# Mutating a nanobody against GldH

The target is the gliding motility lipoprotein GldH from Saprospiraceae, or possibly one domain of it.

Target sequence: MIRAAFIAFTFLLTLSACDRGVLVSEKWKWKDQQWINGDKKSFVMEALDTTTVYQMDIQLSHEETYKYQNLYIKTLTKYPSGKEVSSVTSLELINEDGSWAGDKGEGGRKVDIPLQHRFTFPEVGSYTWSVEPFMRVDTVEGINSLKVVCRQVKE

Starting nanobody: QVKLQESGGGLVQPGESLTLSCAVSVRISDSLSVGWYRQAPGKQREMVASIRWGGSTEYLDSVKGRFTVSRDNTKNTVKLQMNSLKPEDTAIYYCNAYDFYGDKLTSYWGQGTQVTVSS

A model of the two together, with the target as the first chain:
């Protein structure tokens, strides 16, 4: 009878031989190229100490028909203590001459944007980081994907 | 040039209530997203409550159910009702606004008002 619905927590079998120093790498794709206002994407970062230096970078892919010169995002970081810090940041998508920044890719443009240079985690433990669009529209059209990488800074 | 002026801070005992008010010096109508942030000594500034475009509200988890943010567009004011205050709510509270000029977002900040909850 009993559905063992509580084997739930899988222990992922991770072959952690990938990138050295990558704390997290998360990517979200929008098949219909629509990122709805209030649709938060999130991940957890585990900080083991307060002295290791990290950087966080964003890669945004957008359609050639994207209507704005930038994408405002609102980020939220929830600390192990329960403290929450939010920020509004502009992801700039055009060069000064008005052309699209970044490289051509299938379906549009791919722009690499440094989000935070050189930071440390002030507390040990689990941080929840989230991002959502902060544009004055209900739906942001023309967004293909968003990738966020937090990696340890070496040298 | 938007100026924001907070008022209503003070010293209160745990469990008491305060209402913070923010006067907006110029007309910021339909394009305004408003909110309240706070900063305790030695800590980072954190969002407490906000009203997004379209009117939806967002709250810091630790104040949800105790604090209520509202705006009165006819009086150009933003209010934060703070109920059941706790010592950990002690901070300088800042009024904030986001407004679009064309495609560019501009942020405005007040000077802050001190809220102290003693035991």
């Amino acid at each position: 009878m009993i559905r063992a619905a509580f084997i739930a927590f899988t222990f992922l079998l991770t072959l952690s031989a990938c990138d050295r120093g990558v704390l997290v790498s998360e990517k979200w794709k929008w098949k219909d190229q629509q990122w709805i206002n209030g649709d938060k994407k999130s991940f957890v970062m585990e900080a083991l100490d307060t002295t290791t230096v990290y950087q966080m970078d964003i890669q945004l892919s957008h359609e050639e028909t994207y209507k704005y010169q930038n994408l405002y995002i609102k980020t939220l970081t929830k600390y192990p203590s329960g403290k929450e810090v939010s920020s509004v940041t502009s992801l700039e998508l055009i060069n000064e001459d008005g052309s699209w920044a970044g490289d051509k890719g299938e379906g549009g443009r791919k722009v690499d944007i440094p989000l935070q240079h050189r930071f440390t985690f002030p507390e040990v433990g689990s941080y929840t980081w989230s991002v959502e669009p902060f544009m004055r529209v209900d739906t942001v059209e023309g967004i293909n994907s968003l990738k966020v990488v937090c990696r340890q800074v070496k040298e | 040039q938007v100026k924001l002026q907070e008022s209503g801070g003070g010293l209160v005992q745990p469990g008491e209530s305060l209402t913070l008010s923010c006067a907006v010096s110029v007309r910021i109508s339909d394009s305004l997203s408003v909110g309240w942030y706070r900063q305790a000594p030695g800590k980072q500034r954190e969002m407490v409550a906000s009203i997004r475009w379209g009117g939806s509200t967002e709250y810091l988890d630790s104040v949800k159910g105790r604090f209520t943010v509202s705006r009165d567009n006819t009086k150009n004011t933003v209010k934060l009702q703070m109920n059941s205050l706790k010592p950990e709510d002690t901070a300088i509270y800042y009024c904030n606004a986001y407004d679009f000029y064309g495609d560019k977002l501009t942020s405005y900040w007040g000077q802050g008002t001190q809220v102290t909850v003693s035991s």

The site spans target strands carrying Tyr72, Lys74 and Glu132, and loops carrying Asn37, Lys40 and Phe134 through Asp138. Numbering is sequential along each chain and follows no antibody scheme. All structures and effects on binding are computed, not measured. Each mutant alters the working design, the best nanobody so far.

## Ser33 to Asn, Tyr98 to Asn, Asp103 to Gly

Tyr98 in CDR3 rests against target Val88 and Phe134. Ser33 in CDR1 grazes that same phenylalanine, and Asp103 in CDR3 brushes target Tyr68, Asn70 and Tyr72. Upon mutation, the complex is predicted to form less readily. No reliable pose emerges, and lost aromatic packing is one possible cause.

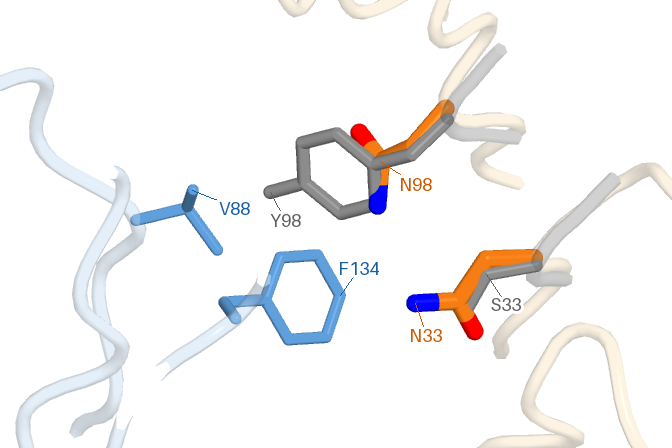
Tyr98 to Asn and Ser33 to Asn overlaid on the earlier pose near target Val88 and Phe134, with old side chains gray, new ones orange and target residues blue. In every panel, a dashed line is a polar contact in that particular model; the description keeps to bonds found in a majority of the models.

## Trp53 to Phe, Ser107 to Glu

Trp53 in CDR2 lies against target Phe134 and Arg136, while Ser107 in CDR3 has no lasting contact. The variant shows greatly improved predicted binding and becomes the working design.

Phe53 keeps both partners, adds target Met135 and hydrogen-bonds through its backbone to target Asn37. Binder Ser33 now packs against target Phe134, and framework Tyr37 bonds to target Ser86, although binder Arg52 trades target Asn37 and Phe134 for Gly38. Glu107 finds no steady partner, so a better-fitting ring is the likelier explanation, but neither mutation is tested alone.

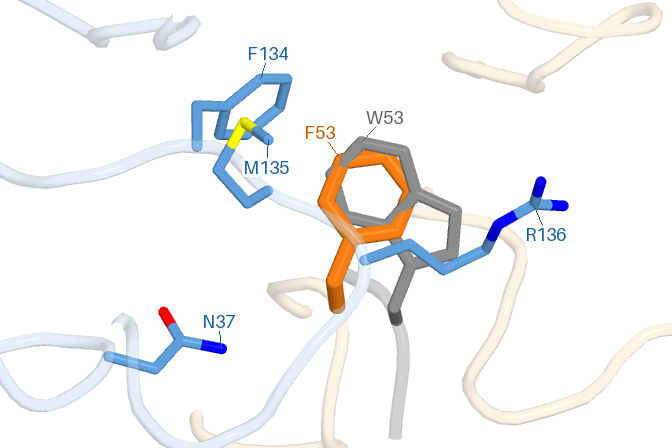
Trp53 to Phe beside target Asn37, Phe134, Met135 and Arg136.

## Glu58 to Trp, Phe100 to Gln

Glu58 in CDR2 forms salt bridges with target Lys40 and Lys74, and Phe100 in CDR3 contacts target Tyr72 and Arg136. The mutant is predicted to be a far poorer binder than the working design. Its placement is uncertain, plausibly because charge pairing and ring packing disappear together.

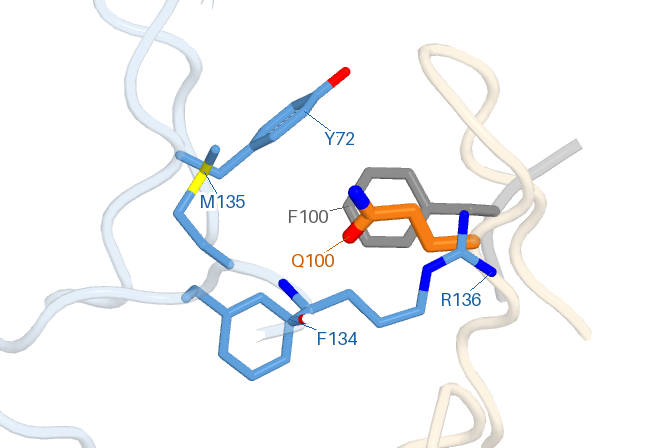
Phe100 to Gln overlaid near target Tyr72 and Arg136.

## Phe53 to Leu, Asp103 to Asn

Phe53 covers target Phe134, Met135 and Arg136, whereas Asp103 only skims target Tyr72. With both mutations, the modelled complex forms much less readily and has no dependable pose. Leucine may be a poor substitute for a flat ring, though Asn103 could contribute.

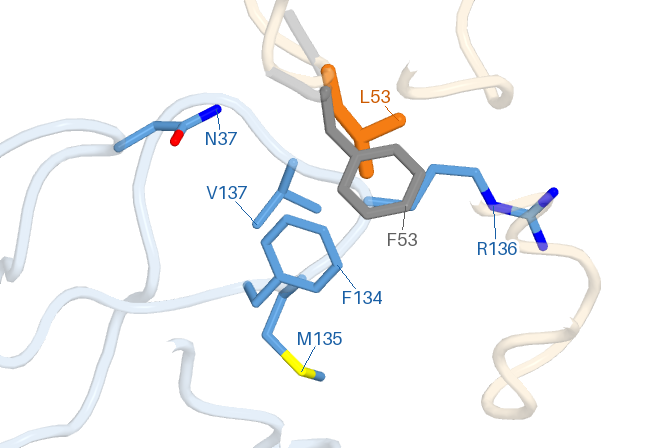
Phe53 to Leu overlaid near target Phe134 and Arg136.

## Ser50 to Tyr, Glu58 to Asp

Ser50 in CDR2 scarcely reaches target Lys74. Glu58 pairs with target Lys40 and Lys74 but sits near the like-charged target Glu132. This variant shows improved computed binding, and both mutations are carried forward.

Tyr50 lies along target Lys74 and hydrogen-bonds to target Glu132, while Asp58 keeps only the bridge to Lys40. Framework Tyr37, Gln44 and Met47 gain contacts with target Lys74, Val85 and Leu76, respectively. Tyrosine probably fills space that serine leaves empty, and the shorter acid may make room for it.

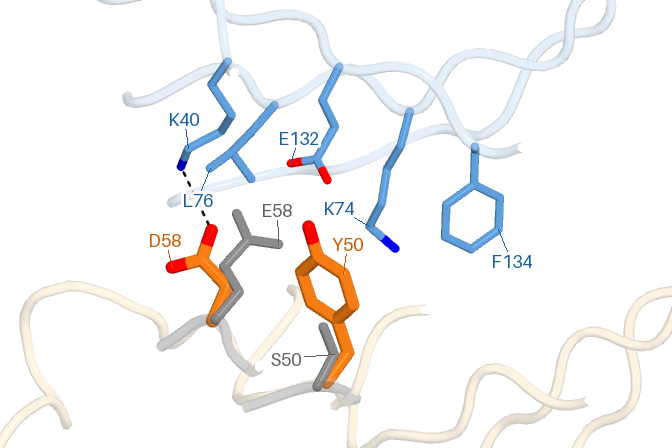
Ser50 to Tyr and Glu58 to Asp beside target Lys40, Lys74 and Glu132.

## Asp30 to Tyr, Asp103 to Met, Leu105 to Met

Leu105 in CDR3 touches target Tyr72 and Phe134, and its backbone bonds to that tyrosine. Asp30 in CDR1 grazes target Arg136, and Asp103 brushes target Asn70 and Tyr72. The prediction is a far poorer binder, with no trustworthy pose. Losing leucine's branched shape or the two acids could be responsible.

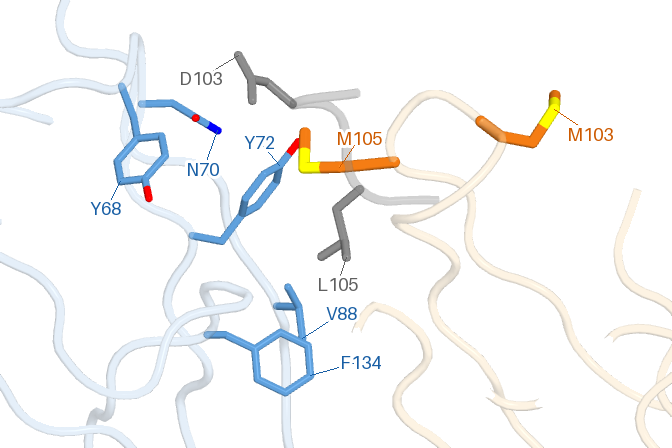
Leu105 to Met and Asp103 to Met overlaid near target Asn70, Tyr72 and Phe134.

## Ser31 to Asp, Phe53 to Leu

Ser31 in CDR1 and Phe53 both lean on target Arg136, and the ring also meets target Phe134. Upon mutation, the complex is expected to form far less readily. Its contacts are unresolved, but a second setback with Leu53 suggests that the ring matters.

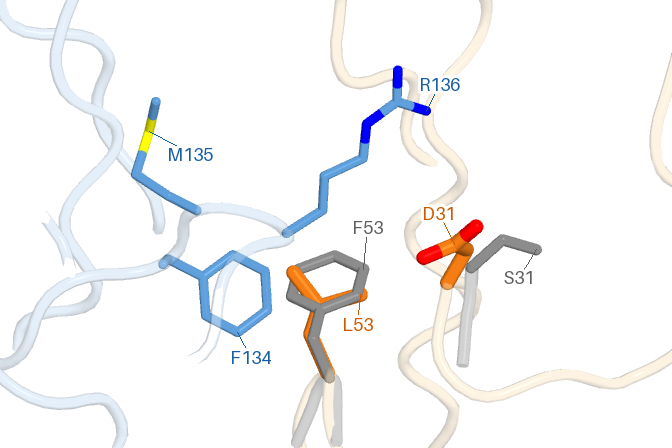
Phe53 to Leu and Ser31 to Asp beside target Phe134, Met135 and Arg136.

## Phe53 to Glu, Phe100 to Trp

Both rings touch target Arg136, and Phe100 also meets target Tyr72 and Met135. The variant shows sharply reduced predicted binding and cannot be placed reliably. Glutamate probably suits the nonpolar patch poorly despite the nearby arginine, and tryptophan may be too bulky.

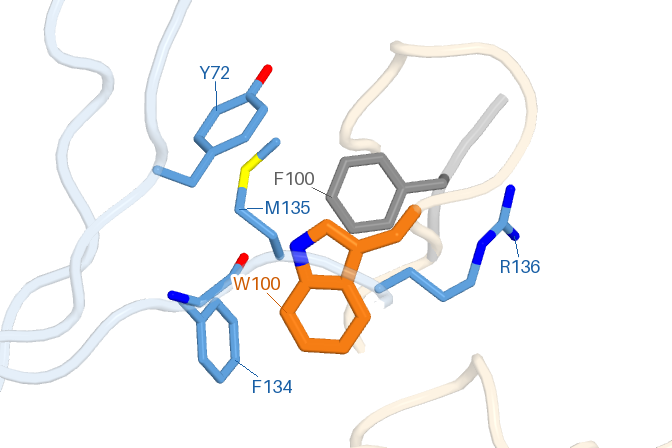
Phe100 to Trp overlaid near target Tyr72, Met135 and Arg136.

## Ser31 to His, Thr106 to Asp

Ser31 contacts target Arg136, while Thr106 in CDR3 has no steady partner. This mutant is predicted to bind about on par with the working design, which stays unchanged. His31 preserves the arginine contact and Asp106 gains none, which may explain the tolerance.

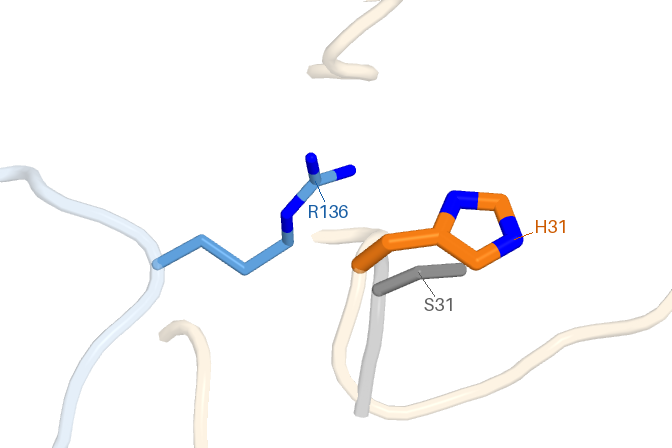
Ser31 to His beside target Arg136.

## Tyr50 to Phe, Arg52 to Gly

Both CDR2 residues engage target Glu132, Tyr50 by a hydrogen bond and Arg52 by a salt bridge. After these mutations, the computed complex forms much less readily, without a clear pose. The likely reason is that neither new side chain can bond to that carboxylate.

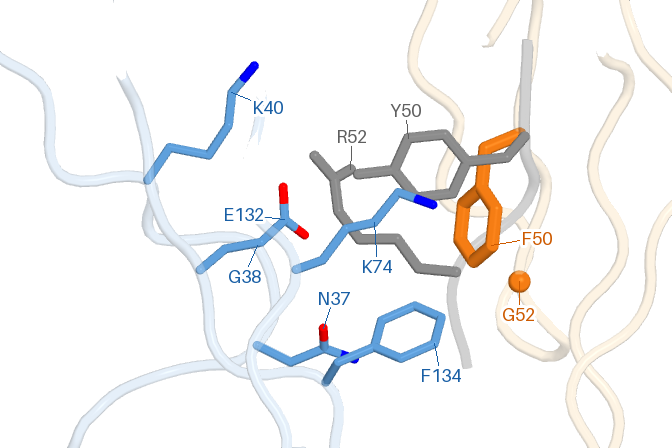
Tyr50 to Phe and Arg52 to Gly overlaid near target Lys74 and Glu132.

## Phe53 to Asp, Asp58 to Gln

Phe53 sits on target Phe134 and Arg136, and Asp58 pairs with target Lys40. The variant shows much weaker modelled binding, and its geometry is uncertain. It presumably loses both hydrophobic packing and a salt bridge.

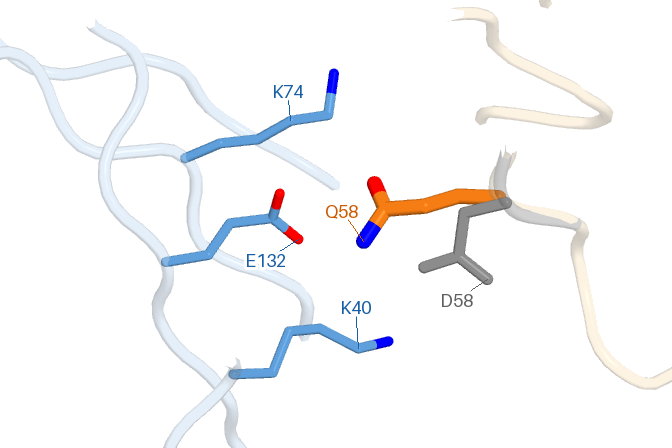
Asp58 to Gln overlaid near target Lys40, Lys74 and Glu132.

## Arg52 to Tyr, Asp99 to Gly

Arg52 touches target Gly38 and bridges to target Glu132, though it lies near the positive target Lys40. Asp99 in CDR3 makes no lasting contact. A far poorer binder is predicted, with no settled pose. Tyrosine cannot replace the charge pair, and glycine may loosen CDR3.

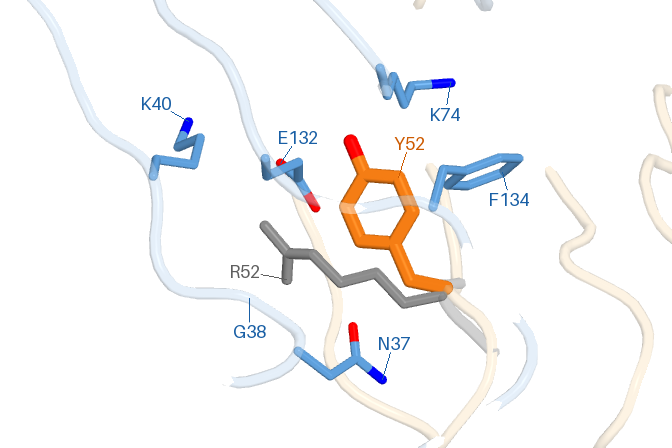
Arg52 to Tyr overlaid near target Gly38, Lys40 and Glu132.

## Ser31 to Ile, Arg52 to Thr, Phe53 to Ile

Ser31 and Phe53 meet target Arg136, while Arg52 pairs with target Glu132. Upon mutation, the complex is predicted to form far less readily. No new contacts can be assigned, but removing both the charge and the ring probably undermines CDR2.

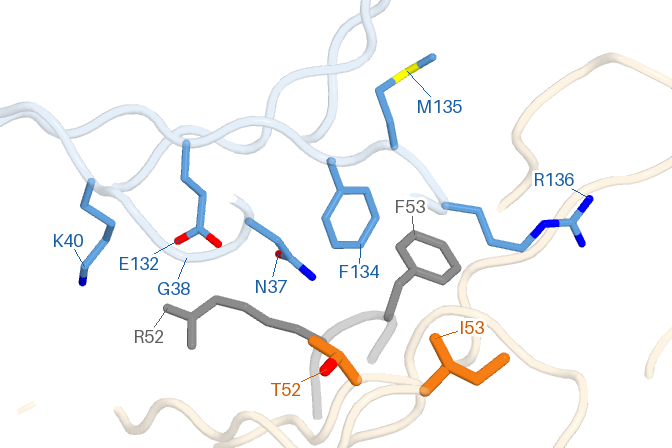
Arg52 to Thr and Phe53 to Ile overlaid near target Glu132, Phe134 and Arg136.

## Gly54 to Leu, Asp99 to Arg, Tyr101 to Glu

Gly54 in CDR2 just brushes target Asn37, and neither Asp99 nor Tyr101 in CDR3 holds a steady contact. The variant shows improved predicted binding and becomes the working design.

Leu54 reaches target Val137 and Asp138, while Arg99 and Glu101 remain without steady partners. Binder Phe53 loses its bond to target Asn37, and binder Gln44 its contact with target Val85. The added packing may outweigh these losses, though indirect effects of the charge changes cannot be excluded.

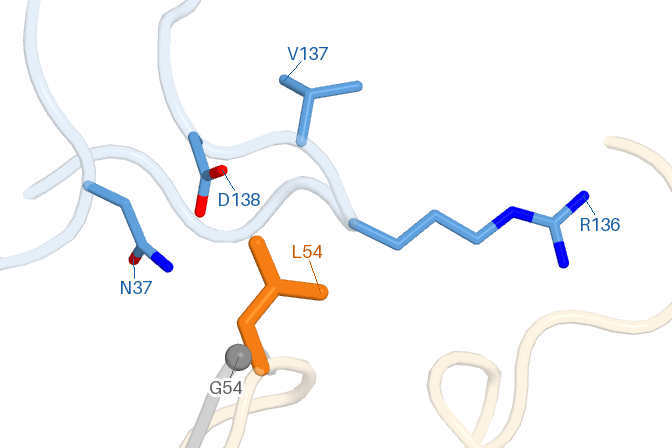
Gly54 to Leu beside target Asn37, Val137 and Asp138.

## Ser33 to Asp, Tyr50 to His, Lys104 to Thr

Ser33 rests on target Phe134, Tyr50 engages target Lys74 and Glu132, and Lys104 in CDR3 skims target Tyr72. The mutant is expected to be a much poorer binder and has no reliable pose. A charge against the phenylalanine may be costly, and histidine may lack tyrosine's reach.

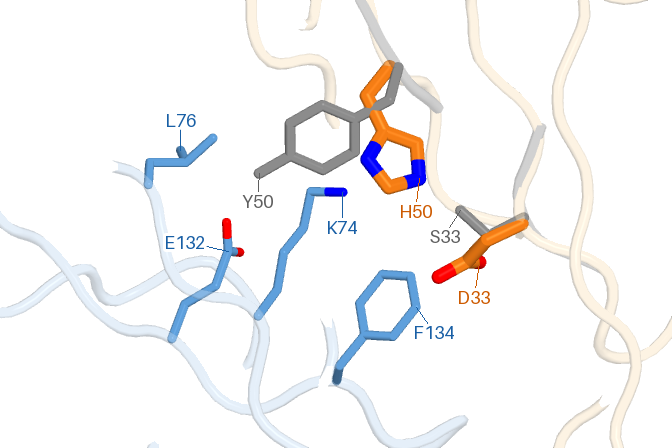
Tyr50 to His and Ser33 to Asp overlaid near target Lys74, Glu132 and Phe134.

## The resulting design and the target's preferences

The best design carries Tyr50, Phe53, Leu54, Asp58, Arg99, Glu101 and Glu107, and is predicted to bind far better than the starting nanobody.

Final sequence: QVKLQESGGGLVQPGESLTLSCAVSVRISDSLSVGWYRQAPGKQREMVAYIRFLGSTDYLDSVKGRFTVSRDNTKNTVKLQMNSLKPEDTAIYYCNAYRFEGDKLTEYWGQGTQVTVSS

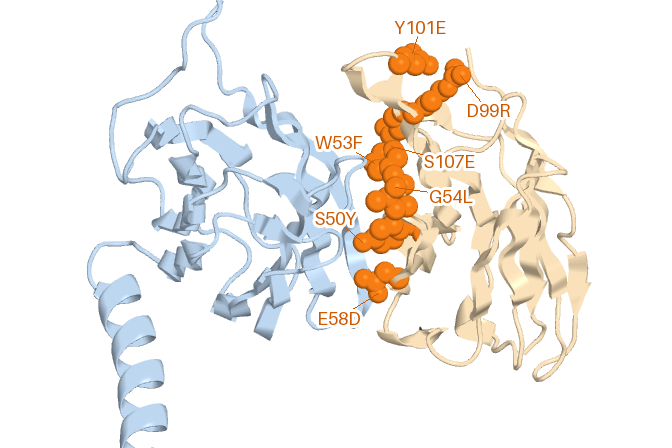
The final complex, with the target pale blue, the binder pale orange and mutated side chains as orange spheres.

The predictions favor a CDR2 that pairs the target's charges and covers its nonpolar loop surface. Binder Tyr50 and Arg52 offer a hydroxyl and a positive charge to target Glu132, and an acid at position 58 meets target Lys40. Binder Phe53 and Leu54 cover the target loop from Phe134 to Asp138. In CDR3, aromatic Tyr98 and Phe100 and aliphatic Leu105 pack around target Tyr72 and Phe134, helped by a small, neutral Ser33 in CDR1. The framework adds contacts along the target's strands, including a salt bridge from binder Asp61 to target Lys78.

Binder positions 99, 101, 106 and 107 lack steady contacts and can accept charged residues. The predictions argue against a nonaromatic residue at 53, against removing Arg52 or the acid at 58, and against disturbing Tyr50 or the CDR3 packing residues. Every mutant combines mutations, so these single-position preferences remain inferences.